The target was a PilT domain-containing protein from Pseudomonadota, possibly a single domain of the full protein. Its binding site was a mostly helical surface, mixing nonpolar and charged side chains and flanked by loops.

Target sequence: MASKPPVAVYDACVLYPFHLRNVLIQCAFDGLVEARWTDDIHGEWMRNLAANTPGLPMERLELTRDRMKAVLPEADVVNYRPLIEDLKLADHDDRHVLAAAIVGKASTIVTWNLKDFPRRDLRPYGVTSKSPDDFLADLHNTFPEALLSSVRLARLNLRKTTPTVEGFIDALQQNGLKKFARMLRQNITSLD

Starting 63-residue minibinder: MKMTNEEFFEIIKELRKKGEEAVLEFASKLDPDEADRFKRMYLYYMMSEEDEEISEELKDDDQ

Backbone model:
């Protein structure tokens, strides 16, 4: 029985941190996940980063967004906004993410904000939420060799800092990926 | 057969040292589907460079 990649919406909070965004995009580019996002999702992480980084021109973030869209052209979800007013999710500000999942035919929302996407509210739409830590660990369970290959390449793509394998894993752990970092350490020879 | 993304990454890494034209010339020799994936890998390479630079600037601002 062949494993199919999950179809998953990347919430803004998992796109905000550089190291997490880097790994998530690599996995999608390598075909381990069919990623989905929207202009509203991009706007959210970009506004938050600009607000927390005085002097960072929005134009640089817009260039990054446009390149992300070009790298993963199938990830863009449009025409999701008409669903928002009818969705049964208590926090109106999170409905756009669920709407994107429905229109984008995603079964998973990858987010740190699990409390904003309770299983009870998502189940009628056939959608679940997962932390990025759990999501990446599950990807490893489904695609063990390919996931490690993607992580290796994500590290090697960091040409300015050139982190060691241990340093890269440490950075992921500092971003809250405890389960995933433990799994990577157990497979450290595949990452060198 | 098809080249892996790891193989494409190594090619881009070396050709980029010679300039963007060398990267695009290599892409022109690939089958259309492979050329599209290679060009997207090149865009990813360029994006990663800028994104990493922004991340490092954030660390400097914390000092």
């Amino acid at each position: 029985m062949a494993s199919k990649p999950p179809v998953a919406v990347y919430d803004a909070c998992v796109l905000y941190p550089f190291h997490l965004r880097n790994v998530l995009i690599q996995c999608a580019f390598d075909g381990l996940v069919e990623a989905r996002w929207t202009d509203d999702i991009h706007g959210e992480w970009m506004r938050n980063l600009a607000a927390n980084t005085p002097g960072l021109p929005m134009e640089r973030l817009e260039l990054t967004r446009d390149r992300m869209k070009a790298v993963l052209p199938e990830a863009d979800v449009v025409n999701y906004r008409p669903l928002i007013e009818d969705l049964k999710l208590a926090d109106h500000d999170d409905r756009h993410v669920l709407a994107a999942a429905i229109v984008g035919k995603a079964s998973t929302i990858v987010t740190w904000n699990l409390k904003d996407f309770p299983r009870r509210d998502l189940r009628p739409y056939g959608v679940t939420s997962k932390s990025p830590d759990d999501f990446l660990a599950d990807l490893h369970n489904t695609f063990p060799e390919a996931l490690l290959s993607s992580v290796r390449l994500a590290r090697l793509n960091l040409r300015k800092t050139t982190p060691t394998v241990e340093g890269f894993i440490d950075a992921l752990q500092q971003n809250g990926l405890k389960k995933f970092a433990r799994m990577l350490r157990q497979n450290i020879t595949s990452l060198d | 057969m098809k080249m892996t993304n790891e193989e494409f990454f190594e090619i881009i890494k070396e050709l980029r040292k010679k300039g963007e034209e060398a990267v695009l010339e290599f892409a022109s020799k690939l089958d259309p589907d492979e050329a599209d994936r290679f060009k997207r890998m090149y865009l990813y390479y360029m994006m990663s460079e800028e994104d990493e630079e922004i991340s490092e600037e954030l660390k400097d601002d914390d000092q």

All structures and binding outcomes described here were computed, and none was measured.

At the start, the binder's third helix ran along the site, from target F29 and V71, past R67 and F18, to R60 and the loop spanning L158 to T161. Its first helix reached target F29 and the helix carrying R152, L153 and L156. Each new design was compared with the working design, the best so far, which was initially this starting sequence.

The first design, E6→Q + R37→S + L43→F, ranked worse. Binder E6, in the first helix, had formed a salt bridge with target R152, hydrogen-bonded to S149 and rested against L153; neutral glutamine kept none of this. In the third helix, S37 lost arginine's faint contact with target F29, while F43 settled against target A70. The missing charge pair was a plausible cost, though the swaps were not tested separately.

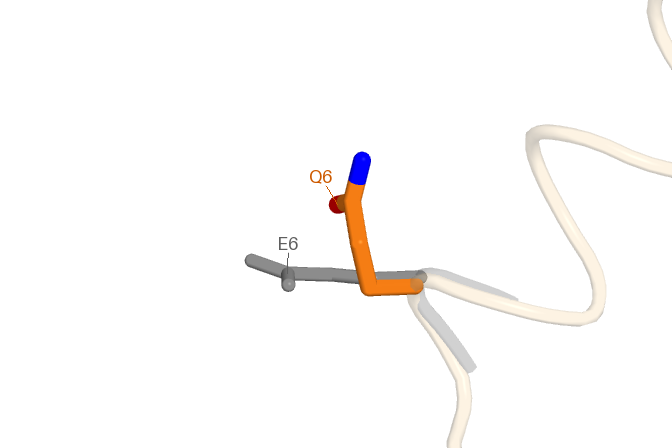
E6→Q with the old binder laid onto the new pose, the old side chain gray and the new orange; target residues, blue in close-ups, are too distant to be drawn here. Here and below, any dashes link polar atoms that lie close in one sampled model; some don't hold up in repeat predictions, and the text doesn't count them.

With F9→Y + Y44→K + E52→M, the ranking stayed about the same. Binder Y9 still lay against target L153 and L156 and added a hydrogen bond to the L156 backbone. K44 kept tyrosine's contacts with target I25, Q26 and V71 and reached F29, but gave up the bonding to N22. M52 retained nonpolar contacts, yet could not reproduce glutamate's hydrogen bonds to the target backbone from R159 to T161. Gains and losses may have cancelled, and the starting sequence stayed in place.

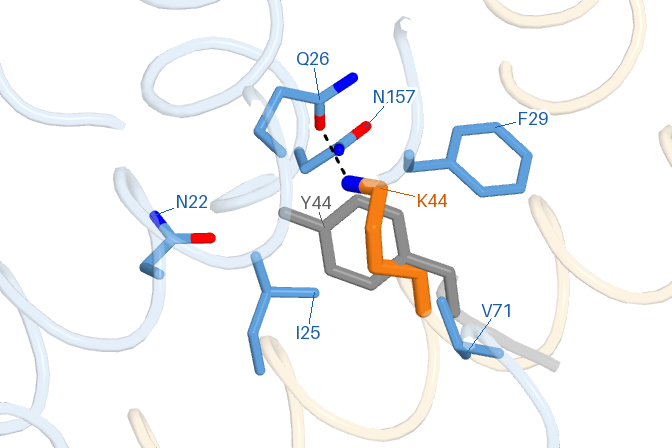
Y44→K beside target N22, I25, Q26, F29, V71 and N157.

M46→L + D51→Y ranked better. Both positions lay in the third helix. Binder M46 had only grazed target R67, whereas leucine packed against it and made a backbone hydrogen bond to it. Y51 gave up aspartate's salt bridge with target R21 but kept the contact with F18, now pairing one aromatic ring with another. Closer nonpolar packing at either position could have explained the gain. The pair entered the working design.

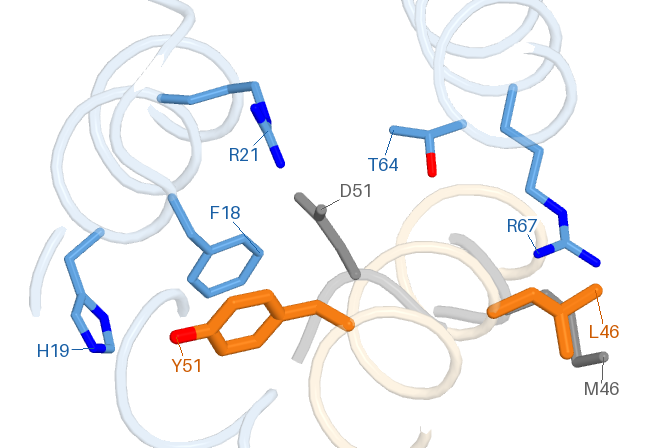
D51→Y and M46→L with target F18, H19, R21, T64 and R67.

The single swap Y44→I ranked better. Tyrosine had hydrogen-bonded to target N22 and Q26 while packing against I25, Q26 and V71. Isoleucine abandoned those bonds and sat against target F29 and V71, and neighboring binder L43 gained contacts with target A70 and V71. A compact, branched hydrocarbon apparently suited this nonpolar patch more than a large ring with a polar tip did. I44 was carried forward.

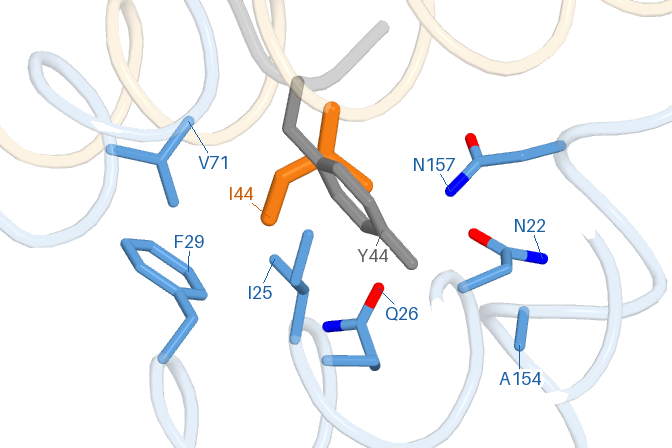
Y44→I among target N22, I25, Q26, F29, V71, A154 and N157.

Next came K17→P + S48→G + Q63→P, which ranked better. Binder position 17, in the first helix, and position 63, at the chain's end, had no lasting target contact before or after. S48 had packed against target N157, and glycine only brushed N157 and F18. Elsewhere, binder N5 regained its contacts with target F29 and D30, and binder R37 packed against F29. Removing the serine side chain may have let the helix settle differently, but the contacts did not clearly explain the gain. All three swaps joined the working design.

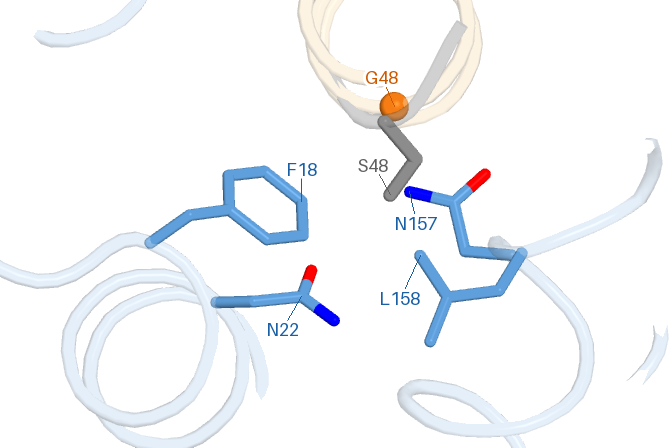
S48→G near target F18, N22, N157 and L158.

L58→R left the ranking essentially unchanged. Near the end of the third helix, leucine had touched target G55; arginine touched T53 in the same loop and found no charged partner. One peripheral contact seemed as good as another, and L58 stayed.

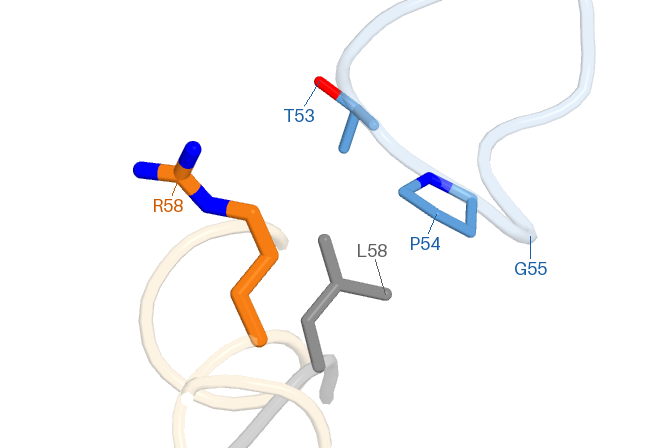
L58→R beside target T53, P54 and G55.

The design carrying L46→Y + Y51→L ranked far worse. Tyrosine at binder position 46 lost leucine's contact with target R67. Leucine at 51 still met target F18 but no longer reached L158, as Y51 did in the working design. Binder I44 also lost a contact with target I25, suggesting a disturbance that spread along the helix. Either swap, or both, could have been responsible.

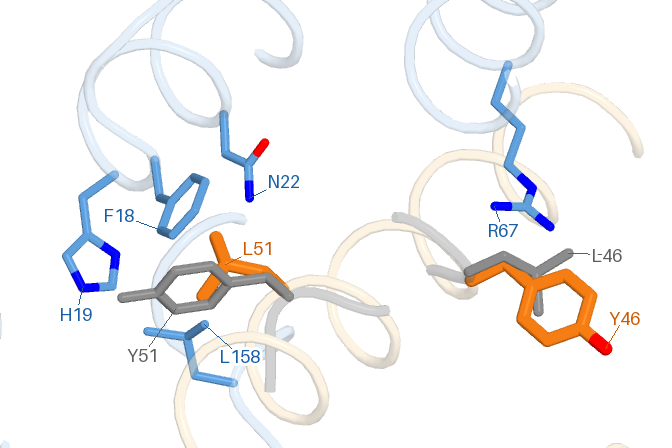
Y51→L and L46→Y with target F18, H19, N22, R67 and L158.

For L58→F, the ranking was about level. The ring spread across target T53, G55 and L56, where leucine had met only G55. Covering more of this loop brought no predicted benefit, perhaps because it lay at the rim of the site, and the swap was not kept.

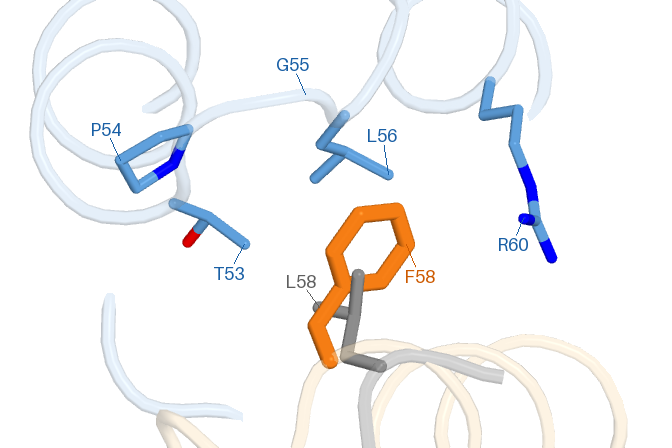
L58→F with target T53, P54, G55, L56 and R60.

Y45→F also ranked about the same. Midway along the third helix, phenylalanine preserved the packing and the backbone hydrogen bond with target R159, losing only the bond made by tyrosine's hydroxyl. That hydroxyl therefore appeared dispensable, although the working design retained Y45.

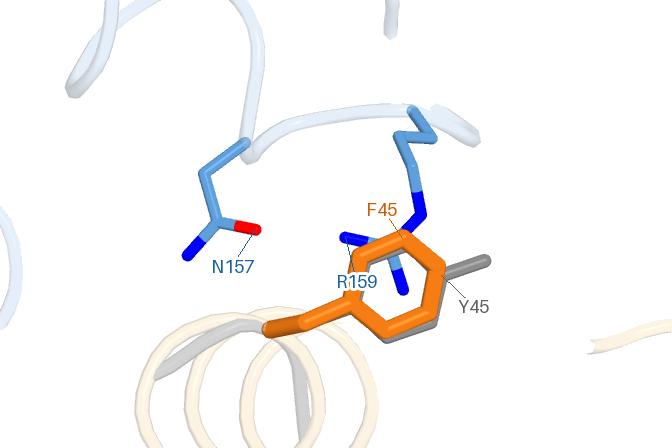
Y45→F next to target N157 and R159.

On its own, L46→F ranked worse. Phenylalanine packed against target R67 as leucine had, but binder I44 again lost target I25. An aromatic ring can stack well on arginine, yet here its bulk may have shifted the helix and loosened packing nearby. This isolated swap supported the idea that the earlier tyrosine at 46 had been costly too.

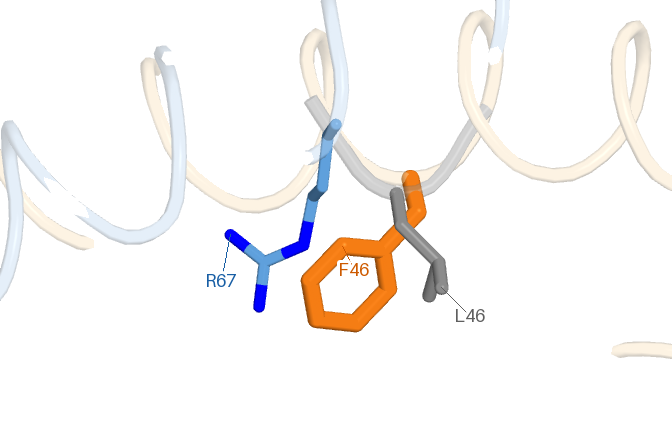
L46→F against target R67.

N5→K + I44→F ranked worse. Binder N5 had touched target F29 and hydrogen-bonded to D30; lysine turned instead to Q26, N157 and L153. F44 kept target I25 and V71 and added Q26, but lost F29 and the backbone hydrogen bond to N157 that I44 made in the working design. Binder F9 and M41 both lost target L153. The two swaps each withdrew from target F29, a possible reason for the decline, though their effects could not be separated.

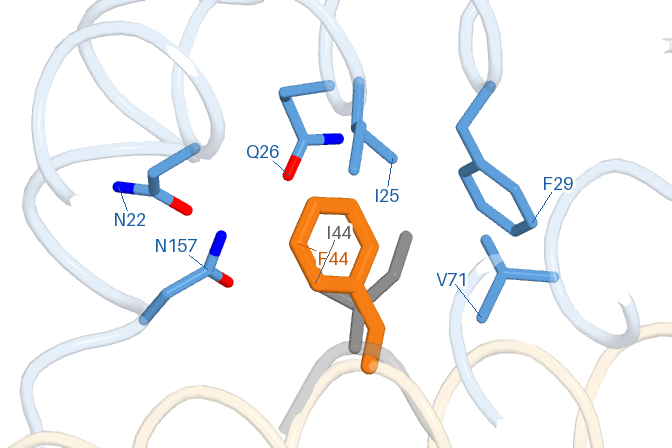
I44→F among target N22, I25, Q26, F29, V71 and N157.

The ranking held roughly steady with L43→I + Y51→E. Binder I43 kept target V71 and exchanged A70 for R67. E51 still touched target F18 and, while losing L158, restored the salt bridge with R21 that the original aspartate had made. A charge pair may thus have compensated for reduced packing, and an aromatic ring at 51 did not look essential. Neither swap was adopted.

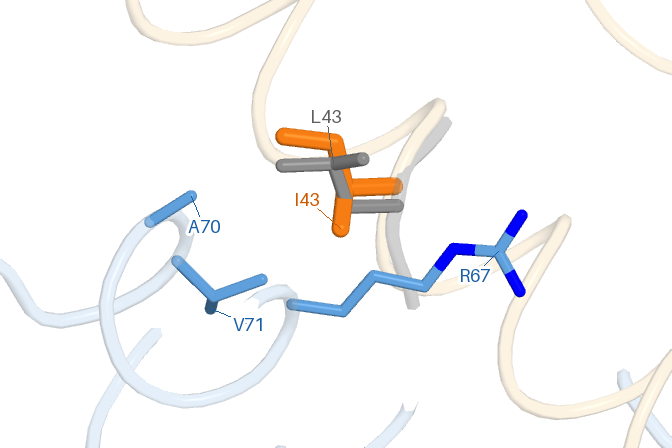
L43→I beside target R67, A70 and V71.

I44→K ranked worse. Lysine hydrogen-bonded to target N22 and Q26, much as the original tyrosine had, and retained I25 and the backbone bond to N157. However, it left target F29 and V71, and binder L43 lost V71 as well. As with tyrosine, polar bonds seemed a poor substitute for isoleucine's fit against the nonpolar patch.

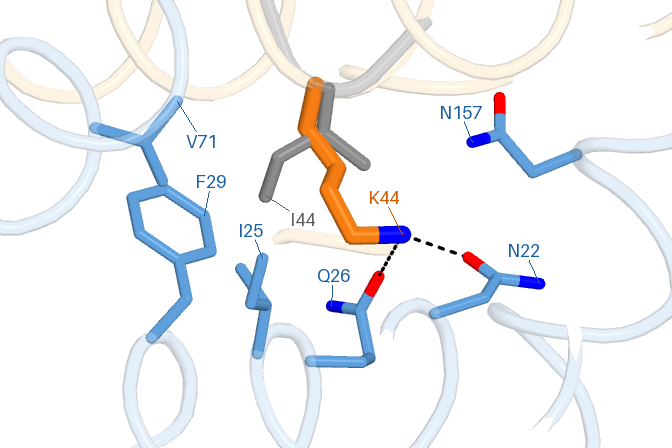
I44→K with target N22, I25, Q26, F29, V71 and N157.

A worse ranking followed R40→K + Y45→Q. In the third helix, K40 still packed against target F29 and V71 but lacked arginine's hydrogen bond to the V71 backbone. Q45 touched target N157 and lost all of tyrosine's interactions with R159. Binder E6 also lost its salt bridge with target R152. Since phenylalanine had been tolerated at 45, losing the ring was a reasonable suspect, as was losing arginine's bond at 40.

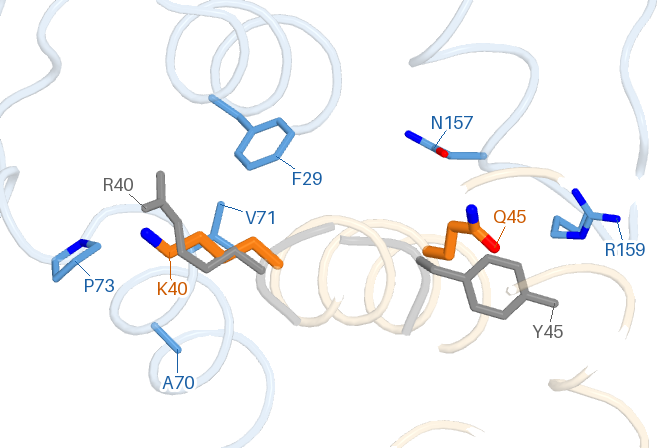
R40→K and Y45→Q with target F29, A70, V71, P73, N157 and R159.

R40→Y + L46→M + E52→A ranked worse, and the binder shifted on the target. Y40 added contacts with target I25 and Q26 but lost the bond to the V71 backbone. M46 remained against target R67. A52 touched only target K160, giving up glutamate's hydrogen bonds along R159 to T161. In the new pose, binder E6 paired with target R159 instead of R152. Losing backbone bonds at two separate places may have freed the helix to move, although no single swap could be blamed.

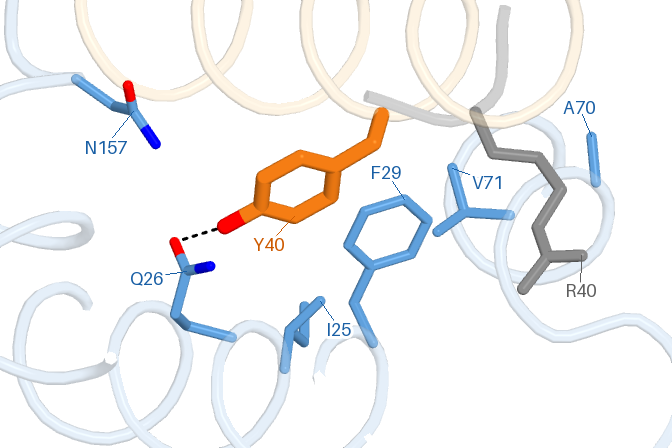
R40→Y among target I25, Q26, F29, A70, V71 and N157.

The combination R37→W + L46→Y + Y51→M ranked far worse. Binder W37 met target F29 as arginine had, Y46 touched target R67, and M51 kept target F18 but lost L158. Binder N5 left target F29 and D30, and binder I44 lost its backbone bond to target N157. Both designs with Y46 had now fallen sharply, consistent with a poor fit for a ring there, but both had also replaced Y51.

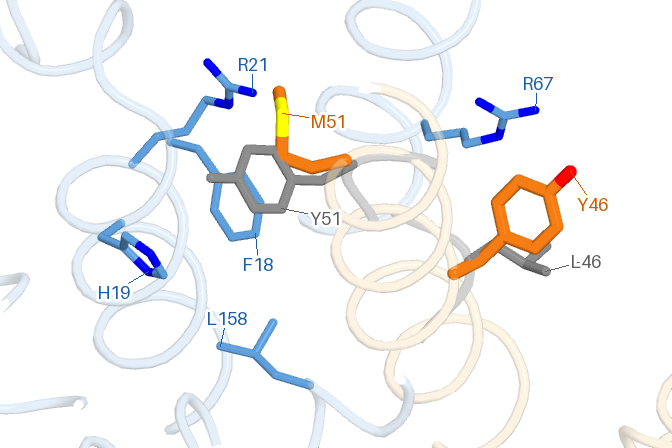
Y51→M and L46→Y with target F18, H19, R21, R67 and L158.

E53→D made no appreciable difference to the ranking. Glutamate, late in the third helix, had only skimmed target R60 and K160, while the shorter aspartate formed a salt bridge with K160. Such a pair probably added little if it remained exposed to water, and the swap was not kept.

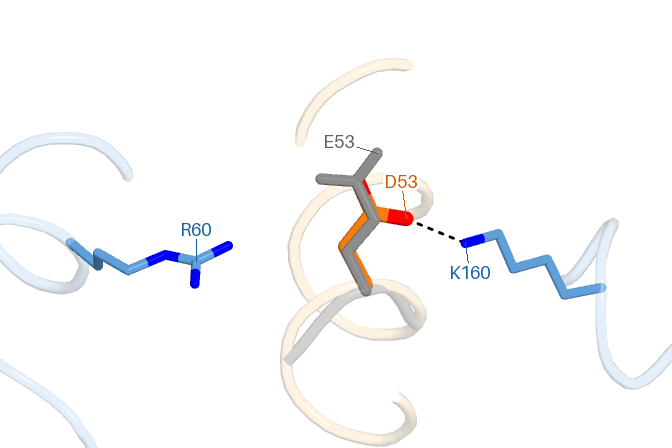
E53→D near target R60 and K160.

The best design overall carried K17→P + Y44→I + M46→L + S48→G + D51→Y + Q63→P, and it ranked far better than the start, with a confidently predicted interface.

Final sequence: MKMTNEEFFEIIKELRPKGEEAVLEFASKLDPDEADRFKRMYLIYLMGEEYEEISEELKDDDP

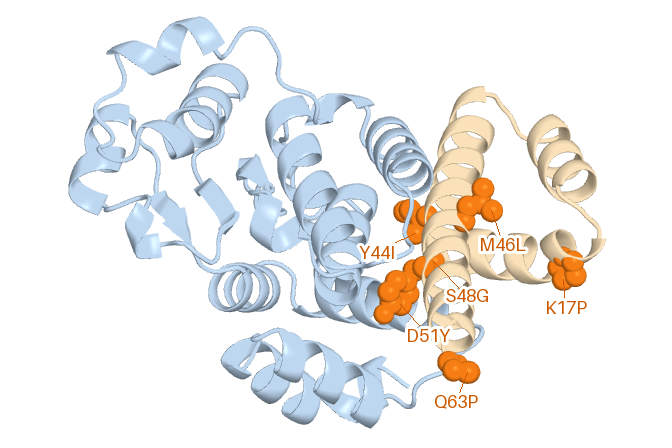
The whole final complex, with the target pale blue, the binder pale orange and the side chains that differ from the start as orange spheres.

Taken together, the predictions favored a binder whose third helix packed closely along the site. The clearest preferences were isoleucine at binder position 44, against target I25, F29 and V71, and leucine at 46, against target R67. Tyrosine or lysine at 44 and phenylalanine at 46 each ranked below those choices in single-swap comparisons. Position 45 accepted either tyrosine or phenylalanine against target R159. Position 51 was served by tyrosine against target F18 and L158 or, alongside I43, by glutamate paired with target R21. Glycine at 48 and the two prolines were favored only as a group.

The best design also kept its polar anchors: binder N5 to target D30, E6 to target R152, R40 to the target V71 backbone and E52 to the target loop from R159 to T161. Evidence for these came only from combined swaps, and one design lost the E52 bonds without falling in rank. The swaps tried at binder positions 53 and 58 changed little. Above all, the predictions argued against large aromatic rings at 44 and 46, and against trading close nonpolar packing at 44 for extra hydrogen bonds.